Designing a nanobody against C1orf74

The target is UPF0739 protein C1orf74 from Culex pipiens, possibly a single domain of it: MEEIRNFLRTNLIGTLPRHGHKAADALAQQLHSIERGLKTGFIWDFACFSAAQANDLLTKLKEAKLVKNSLLAFQIGEDFGFLDGSRIDEIKFGNFAFIEISKHLNCPVVVEKSSQNSQTIQQTLNSIHAQIQHSIPNEILTLDFDPTVHCIPTVFGLLIGYPIVYWYDVAQSEQNCLSGVPLTVFQVGWRPQSGANFTTPAVSFSVPCCVLEIVQPSLDLWKQKVADSEFHFTSFSKTLDTVVL

The starting nanobody, numbered sequentially like the target, is: QVQLVETGGGLVQAGGSLRLSCAASGRFSGIRIIAWFRQAPGTEREFVALIRSSGKTHYADSVKGRFVISRDNDKNMAYLQMNSLKSEDTAIYYCGARFSSYGPYLPDSDEIKYWGQGTQVTVSS

Predicted structure:
Amino acid sequence: MEEIRNFLRTNLIGTLPRHGHKAADALAQQLHSIERGLKTGFIWDFACFSAAQANDLLTKLKEAKLVKNSLLAFQIGEDFGFLDGSRIDEIKFGNFAFIEISKHLNCPVVVEKSSQNSQTIQQTLNSIHAQIQHSIPNEILTLDFDPTVHCIPTVFGLLIGYPIVYWYDVAQSEQNCLSGVPLTVFQVGWRPQSGANFTTPAVSFSVPCCVLEIVQPSLDLWKQKVADSEFHFTSFSKTLDTVVL
Amino acid sequence: QVQLVETGGGLVQAGGSLRLSCAASGRFSGIRIIAWFRQAPGTEREFVALIRSSGKTHYADSVKGRFVISRDNDKNMAYLQMNSLKSEDTAIYYCGARFSSYGPYLPDSDEIKYWGQGTQVTVSS
Repeated sequence: MEEIRNFLRTNLIGTLPRHGHKAADALAQQLHSIERGLKTGFIWDFACFSAAQANDLLTKLKEAKLVKNSLLAFQIGEDFGFLDGSRIDEIKFGNFAFIEISKHLNCPVVVEKSSQNSQTIQQTLNSIHAQIQHSIPNEILTLDFDPTVHCIPTVFGLLIGYPIVYWYDVAQSEQNCLSGVPLTVFQVGWRPQSGANFTTPAVSFSVPCCVLEIVQPSLDLWKQKVADSEFHFTSFSKTLDTVVL
Repeated sequence: QVQLVETGGGLVQAGGSLRLSCAASGRFSGIRIIAWFRQAPGTEREFVALIRSSGKTHYADSVKGRFVISRDNDKNMAYLQMNSLKSEDTAIYYCGARFSSYGPYLPDSDEIKYWGQGTQVTVSS
């Protein structure tokens, strides 16, 4: 991680010296989280870059042998990120717990494997796999998902590889039932040596408290991965008056 | 990379209107979310409204129907039109920016990457 961080600080500093180190350090942590198997991807939120600029940076990282050649840039609409193309087989229904948060619900519910909603999620998974199969080395993979048809937060949760993924029926509403619902937020970060301010989490996702017991087996398996890493685990409760995914 | 500057605050009578502006330096098209938060003395920073780069908007229940958020990507500007102002709307208003459209949960102030300095709005009865 130190070598990646130093490379990124050099290659980002020319744009915003005051903020370039913070963005470089955050990106280095995300790349390290993929390397350690904590995530399969992430969405770019570090600096005001284009997808093309991010892809150029990724190419330089590969040329410097700082990241795996299987890492690729993807784009969905205006958003973009990096994905480990060698771990696509991990993006399958059985590796996730899906929580329905559709607006009409009184409280969030876990999506049952045999339900109609699980069939919709499986179709989304099939589309992800089909589109990734056509990726071209060192080119941005544009993933075609229509936000009027597909639940984009579900697609992103799947690509990131969080153990818990939200879903809502976008055909009925783009809103959700999370307003005023207590959430447990799960985070992973690492504590750098003395004098560093590396406190931004590498992994952050939430689970409605009302379904926490049902999804605990999925969380326990994920926690085993965290316990074998240099990262430390934290969790806390949060309730928001308005929730937008 | 991005600096945000709020303007348009001031003193206004209850029932009146104000329009806040948020000017961004740098590439405004790279900002996926622009959000307004407010903070009254002795309180935590509170969500007011957000607008996505697509133009889709979301509002806190306390301001819905009274406030209108908009953005002009060509001018690198975002606006908060505040109508039917109440004394409860008195606060420092902050403009914030986020570089991705989706997160674990929005609007959370921890998900905002850059903040402006704020502009004071005071509603007198």

Every structure and every effect on binding described here comes from computation, not experiment.

How would you categorise P107S+K113R in the binder's CDR3: affinity-enhancing, affinity-reducing or affinity-neutral? Affinity-enhancing, by prediction. Proline only rests against target T242, whereas serine hydrogen-bonds to the backbone of T242 and V244. Arginine keeps lysine's salt bridge to target D45, adds a hydrogen bond to its backbone and lies against F46. The new polar contacts plausibly help, although this step cannot divide the credit. Both changes enter the working design.

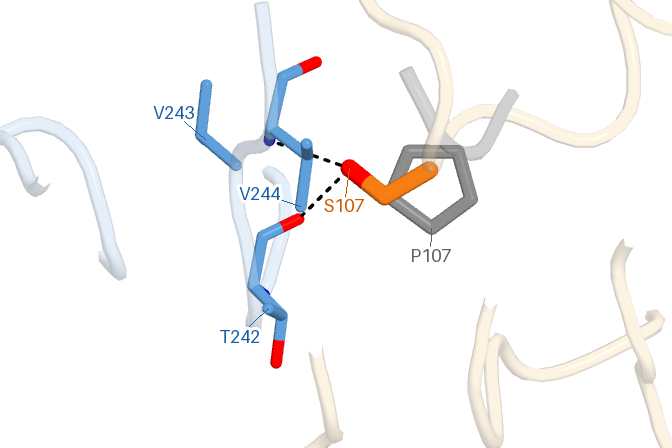
P107S beside target T242, V243 and V244, with the old side chain gray, the new one orange and target residues blue. Here and below, any dashes link polar atoms that lie close in one sampled model; the discussion ignores those that don't recur across predictions.

How does Y102W+Y114L, also in CDR3, alter the way the binder recognises the target? Predicted recognition is essentially unchanged. Tryptophan stays against target P153 and F156 and trades I152 for I160, so it still covers a hydrophobic patch. Leucine gives up tyrosine's contacts with target A47 and only grazes H19. The working design keeps both tyrosines.

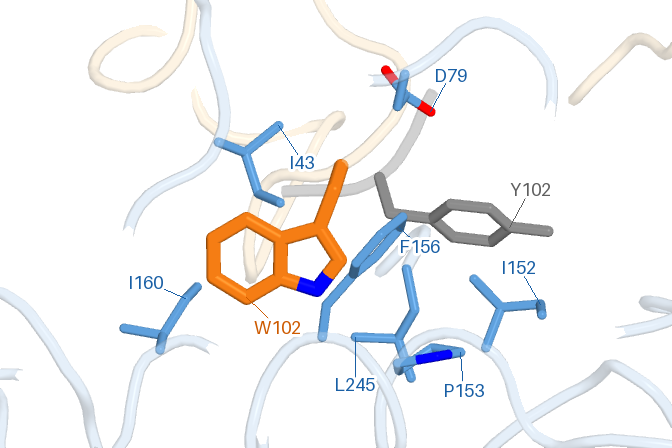
Y102W among target I152, P153, F156 and I160.

For binding to the target, is the S100Y+Y102M variant an upgrade or a downgrade? A predicted downgrade. Binder S100 hydrogen-bonds to target D45 through both backbone and side chain, while tyrosine merely packs against I43, D45 and D79. Methionine gains a backbone hydrogen bond to target D79 but leaves P153 and F156. Either loss could be responsible, and neither change is kept.

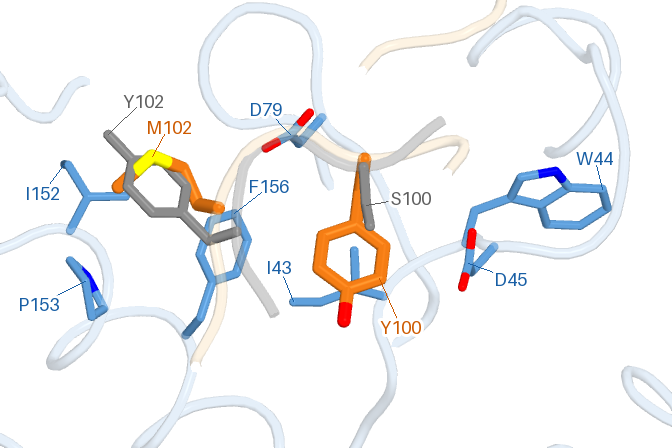
S100Y+Y102M with target I43, D45, D79, I152, P153 and F156.

Is Y114W alone affinity-enhancing, affinity-reducing or affinity-neutral? It is computed to be affinity-neutral. The larger ring still lies against target H19 but loses tyrosine's packing and hydrogen bond at A47. As with leucine, little follows from that loss, which suggests that this end of CDR3 is tolerant. Y114 stays.

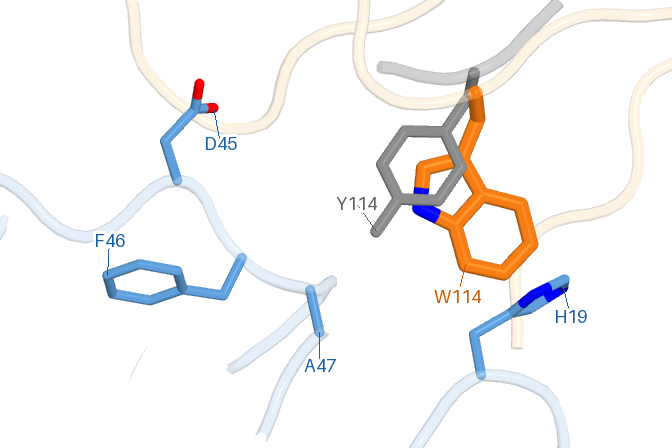
Y114W near target H19, F46 and A47.

What does Y105I, in the middle of CDR3, do to recognition? Recognition is predicted to improve. Tyrosine hydrogen-bonds to target Y166 and S206 and also touches L183, L240, V243 and L245. Isoleucine keeps only L240 and V243, and binder S100 loses its side-chain hydrogen bond to target D45. A compact, branched side chain may suit those aliphatic neighbours better, but the contacts alone do not explain the gain. Y105I joins the working design.

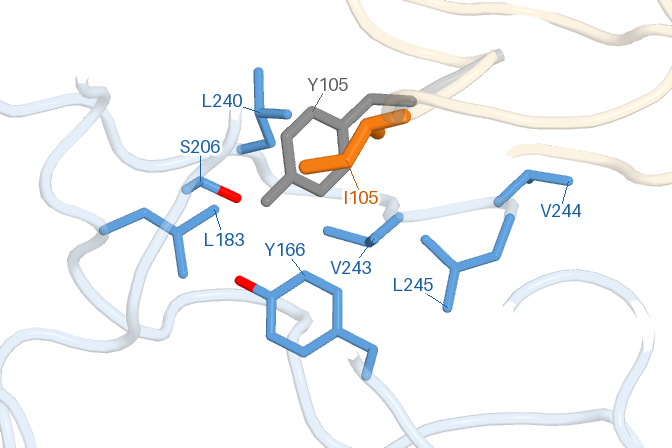
Y105I among target Y166, L183, S206, L240 and V243.

Is H58D+P104D an upgrade or a downgrade for binding? Neither; the model makes it a sideways move. In CDR2, aspartate touches target V244 as histidine does. In CDR3, proline hardly reaches the target, while aspartate packs against F205 and hydrogen-bonds to the backbone and side chain of S206. Burying a charge means stripping away water, a cost that could cancel those bonds. The pair is set aside.

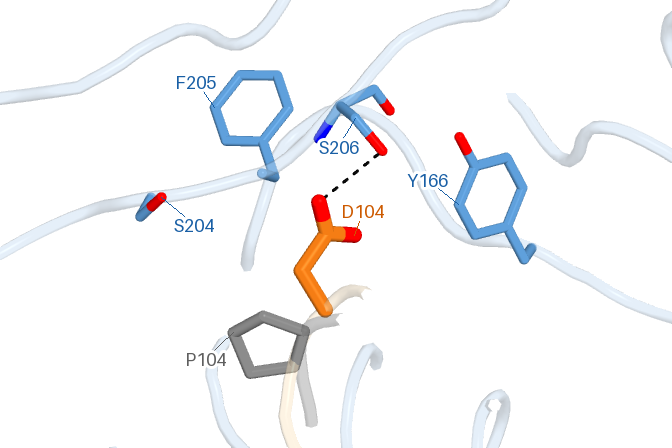
P104D beside target S204, F205 and S206.

Does R32Y+S100Y enhance affinity, reduce it or leave it alone? The prediction is reduced affinity. R32, in CDR1, forms a salt bridge with target E78 and a hydrogen bond to its backbone; uncharged tyrosine only brushes that residue. Y100 loses serine's backbone hydrogen bond to target D45, and binder R113 loses its bond to the D45 backbone. S100Y again accompanies a setback, but the broken salt bridge is also a reasonable suspect. Both changes are dropped.

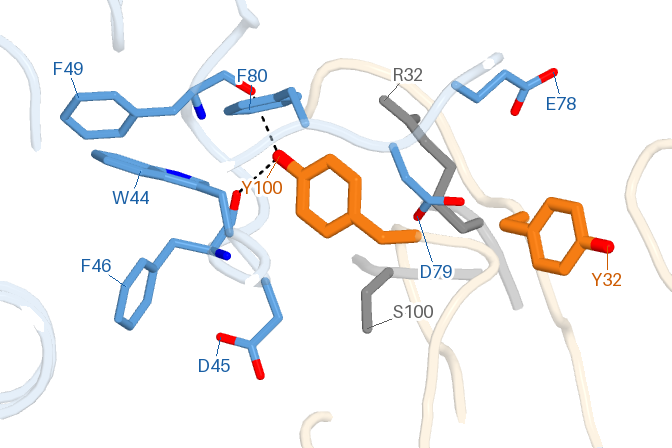
R32Y+S100Y with target D45, F46, E78 and D79.

How does the binder's recognition of the target respond to S53K+G103H? It stays about the same in the model. In CDR2, lysine replaces serine's hydrogen bond to target E78 with a salt bridge, perhaps an even trade when binder R32 already pairs with that charge. In CDR3, glycine has no lasting contact, while histidine reaches target F156 and Y162. The added contact brings no net gain, so the working design stands.

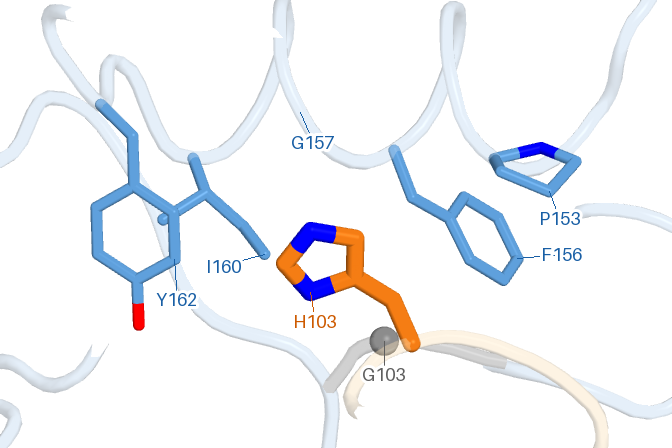
G103H near target P153, F156 and Y162.

Does R98K+S100E upgrade or downgrade binding? Neither; it is a predicted sideways move. Lysine preserves this CDR3 position's salt bridge to target D45. Glutamate brings a like charge close to D45, and both the backbone hydrogen bond from position 100 and the salt bridge from binder R113 disappear. The contacts do not explain why this costs so little, and they caution against blaming the S100Y results on that hydrogen bond alone. Neither change is adopted.

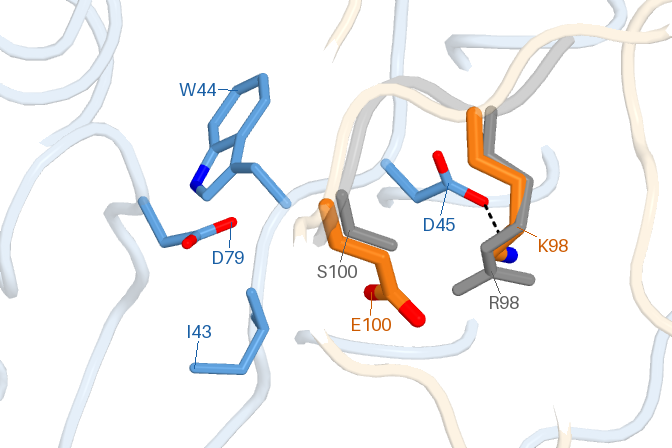
R98K+S100E around target I43, W44, D45 and D79.

Where does F99M+Y102L fall: affinity-enhancing, affinity-reducing or affinity-neutral? Affinity-neutral, as modelled. Methionine keeps the backbone hydrogen bond to target D45 and exchanges packing on F46 and A47 for C48. Leucine leaves target P153 but touches I43, D79 and F156. Neither CDR3 position seems to require a ring. Tyrosine, tryptophan and leucine at 102 all reach target F156, whereas methionine does not, hinting that this contact matters. The working design is unchanged.

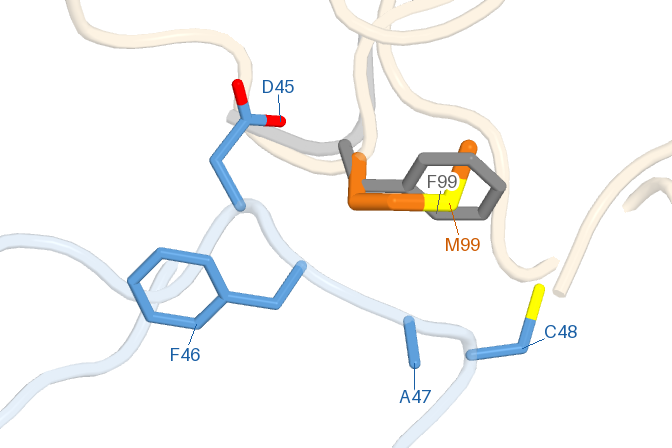
F99M beside target D45, F46, A47 and C48.

How does P104D on its own alter recognition? Predicted recognition hardly moves. Aspartate again packs against target F205 and hydrogen-bonds to S206, where proline makes only glancing contact with S204 and V244. With H58D absent, it looks unlikely that the earlier pairing concealed a benefit. P104 remains.

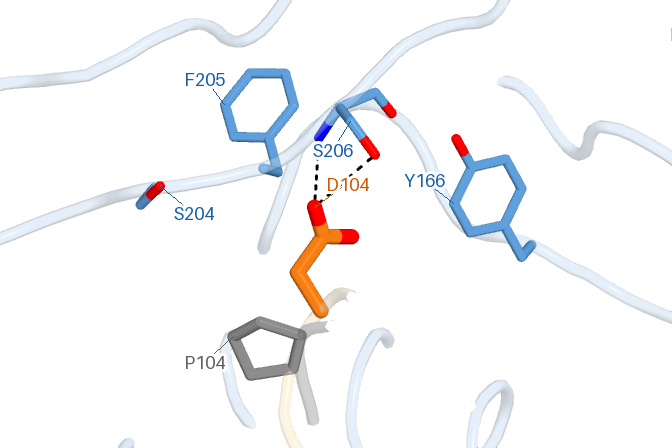
P104D with target Y166, S204, F205 and S206.

Is the reversal R113K an upgrade or a downgrade for binding? Neither; it is computed to be a sideways move. Lysine still touches target D45 but lacks arginine's salt bridge, hydrogen bond and packing on F46. Since those prove dispensable here, P107S is the likelier source of the first step's gain, although the working design has since acquired Y105I. R113 is retained.

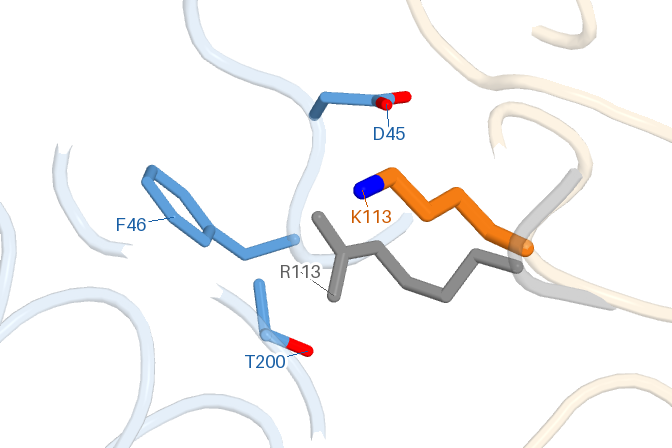
R113K near target D45, F46 and T200.

How would you classify L50S+S107R: affinity-enhancing, affinity-reducing or affinity-neutral? Affinity-reducing, according to the prediction. Shrinking L50 in CDR2 removes most of its packing against target V244. Arginine at 107 finds no stable contact, forfeiting serine's hydrogen bonds to the backbone of target T242 and V244. Binder I105 also leaves target L240 and V243, and binder R98 loses its salt bridge to D45. The loop appears to be unseated, though either change could contribute. Both are discarded.

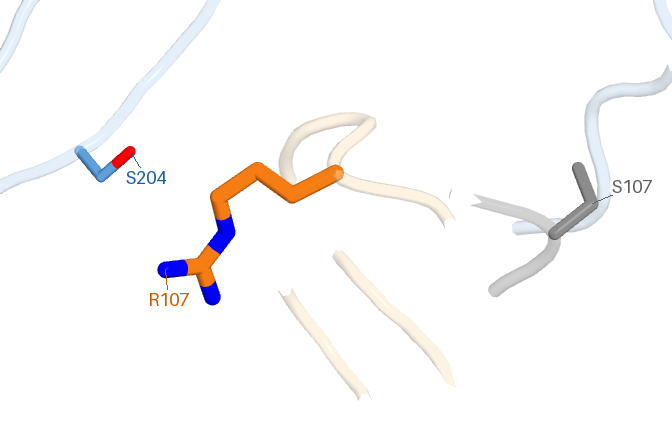
S107R near target S204, with the old binder superimposed on the new pose.

What happens to recognition with R32N+L106Y? It is predicted to worsen. Asparagine, short and neutral, only skims target E78 and D79, losing arginine's salt bridge and hydrogen bond. Tyrosine in CDR3 keeps leucine's backbone pairing with target V244 and its packing on L245. That points toward R32N, in line with the R32Y result, although neither is tested alone and binder R113 again loses its bond to the target's D45 backbone. The pair is not kept.

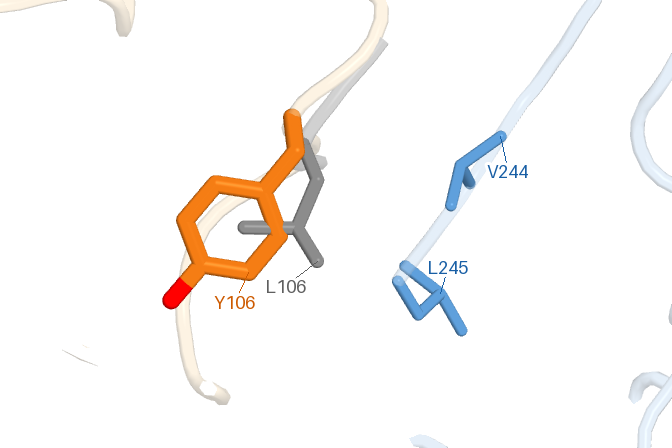
L106Y beside target V244 and L245.

For binding, is P104H an upgrade or a downgrade? Neither; another sideways move is predicted. Histidine packs against target Y166, F205 and S206 and hydrogen-bonds to S206, well beyond proline's light touch. It fares like aspartate despite its different chemistry, so a buried negative charge cannot be the whole explanation. Contacts here seem to add little, and proline stays.

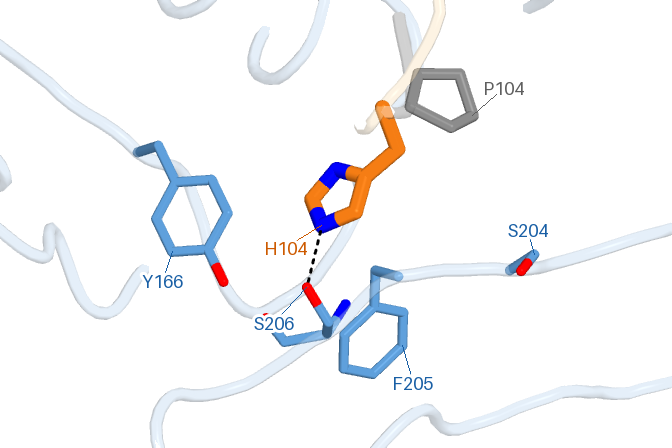
P104H among target Y166, F205 and S206.

The best design overall carries Y105I+P107S+K113R. Its predicted binding is far better than that of the starting nanobody, and its interface is modelled with confidence.

Its sequence is: QVQLVETGGGLVQAGGSLRLSCAASGRFSGIRIIAWFRQAPGTEREFVALIRSSGKTHYADSVKGRFVISRDNDKNMAYLQMNSLKSEDTAIYYCGARFSSYGPILSDSDEIRYWGQGTQVTVSS

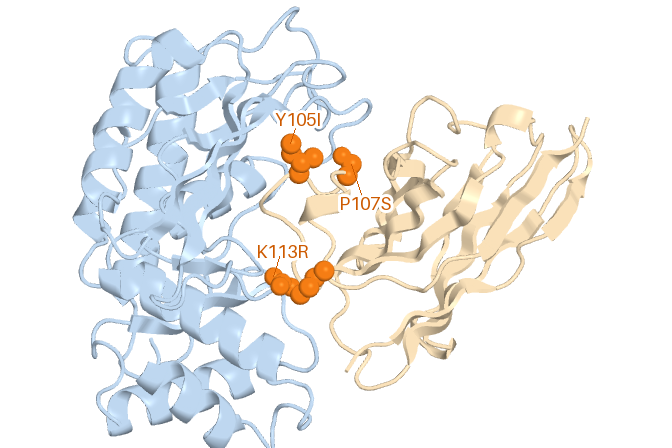
The final complex, with the target pale blue, the binder pale orange and the side chains that differ from the start shown as orange spheres.

The predictions favor a binder whose CDR3 fits closely along target L240 to L245. That means a compact hydrophobic side chain such as isoleucine at binder position 105, backbone pairing from 106 to target V244, and a small hydrogen-bonding residue such as serine at 107, with binder L50 packed against V244. They also favor arginine at binder position 32 facing target E78, a hydrophobic residue at 102 that reaches target F156, and a positive charge at 98 beside target D45. Binder S101 bonds to target D79, and binder D108 and D110 pair with target K238, but these positions are untested.

Binder positions 104, 113 and 114 appear tolerant, and extra contacts with target S206 bring no predicted gain. The changes to avoid, each seen only as part of a pair, are replacing R32 with a neutral residue, putting tyrosine at 100 or methionine at 102, and combining a smaller residue at 50 with a long, charged one at 107.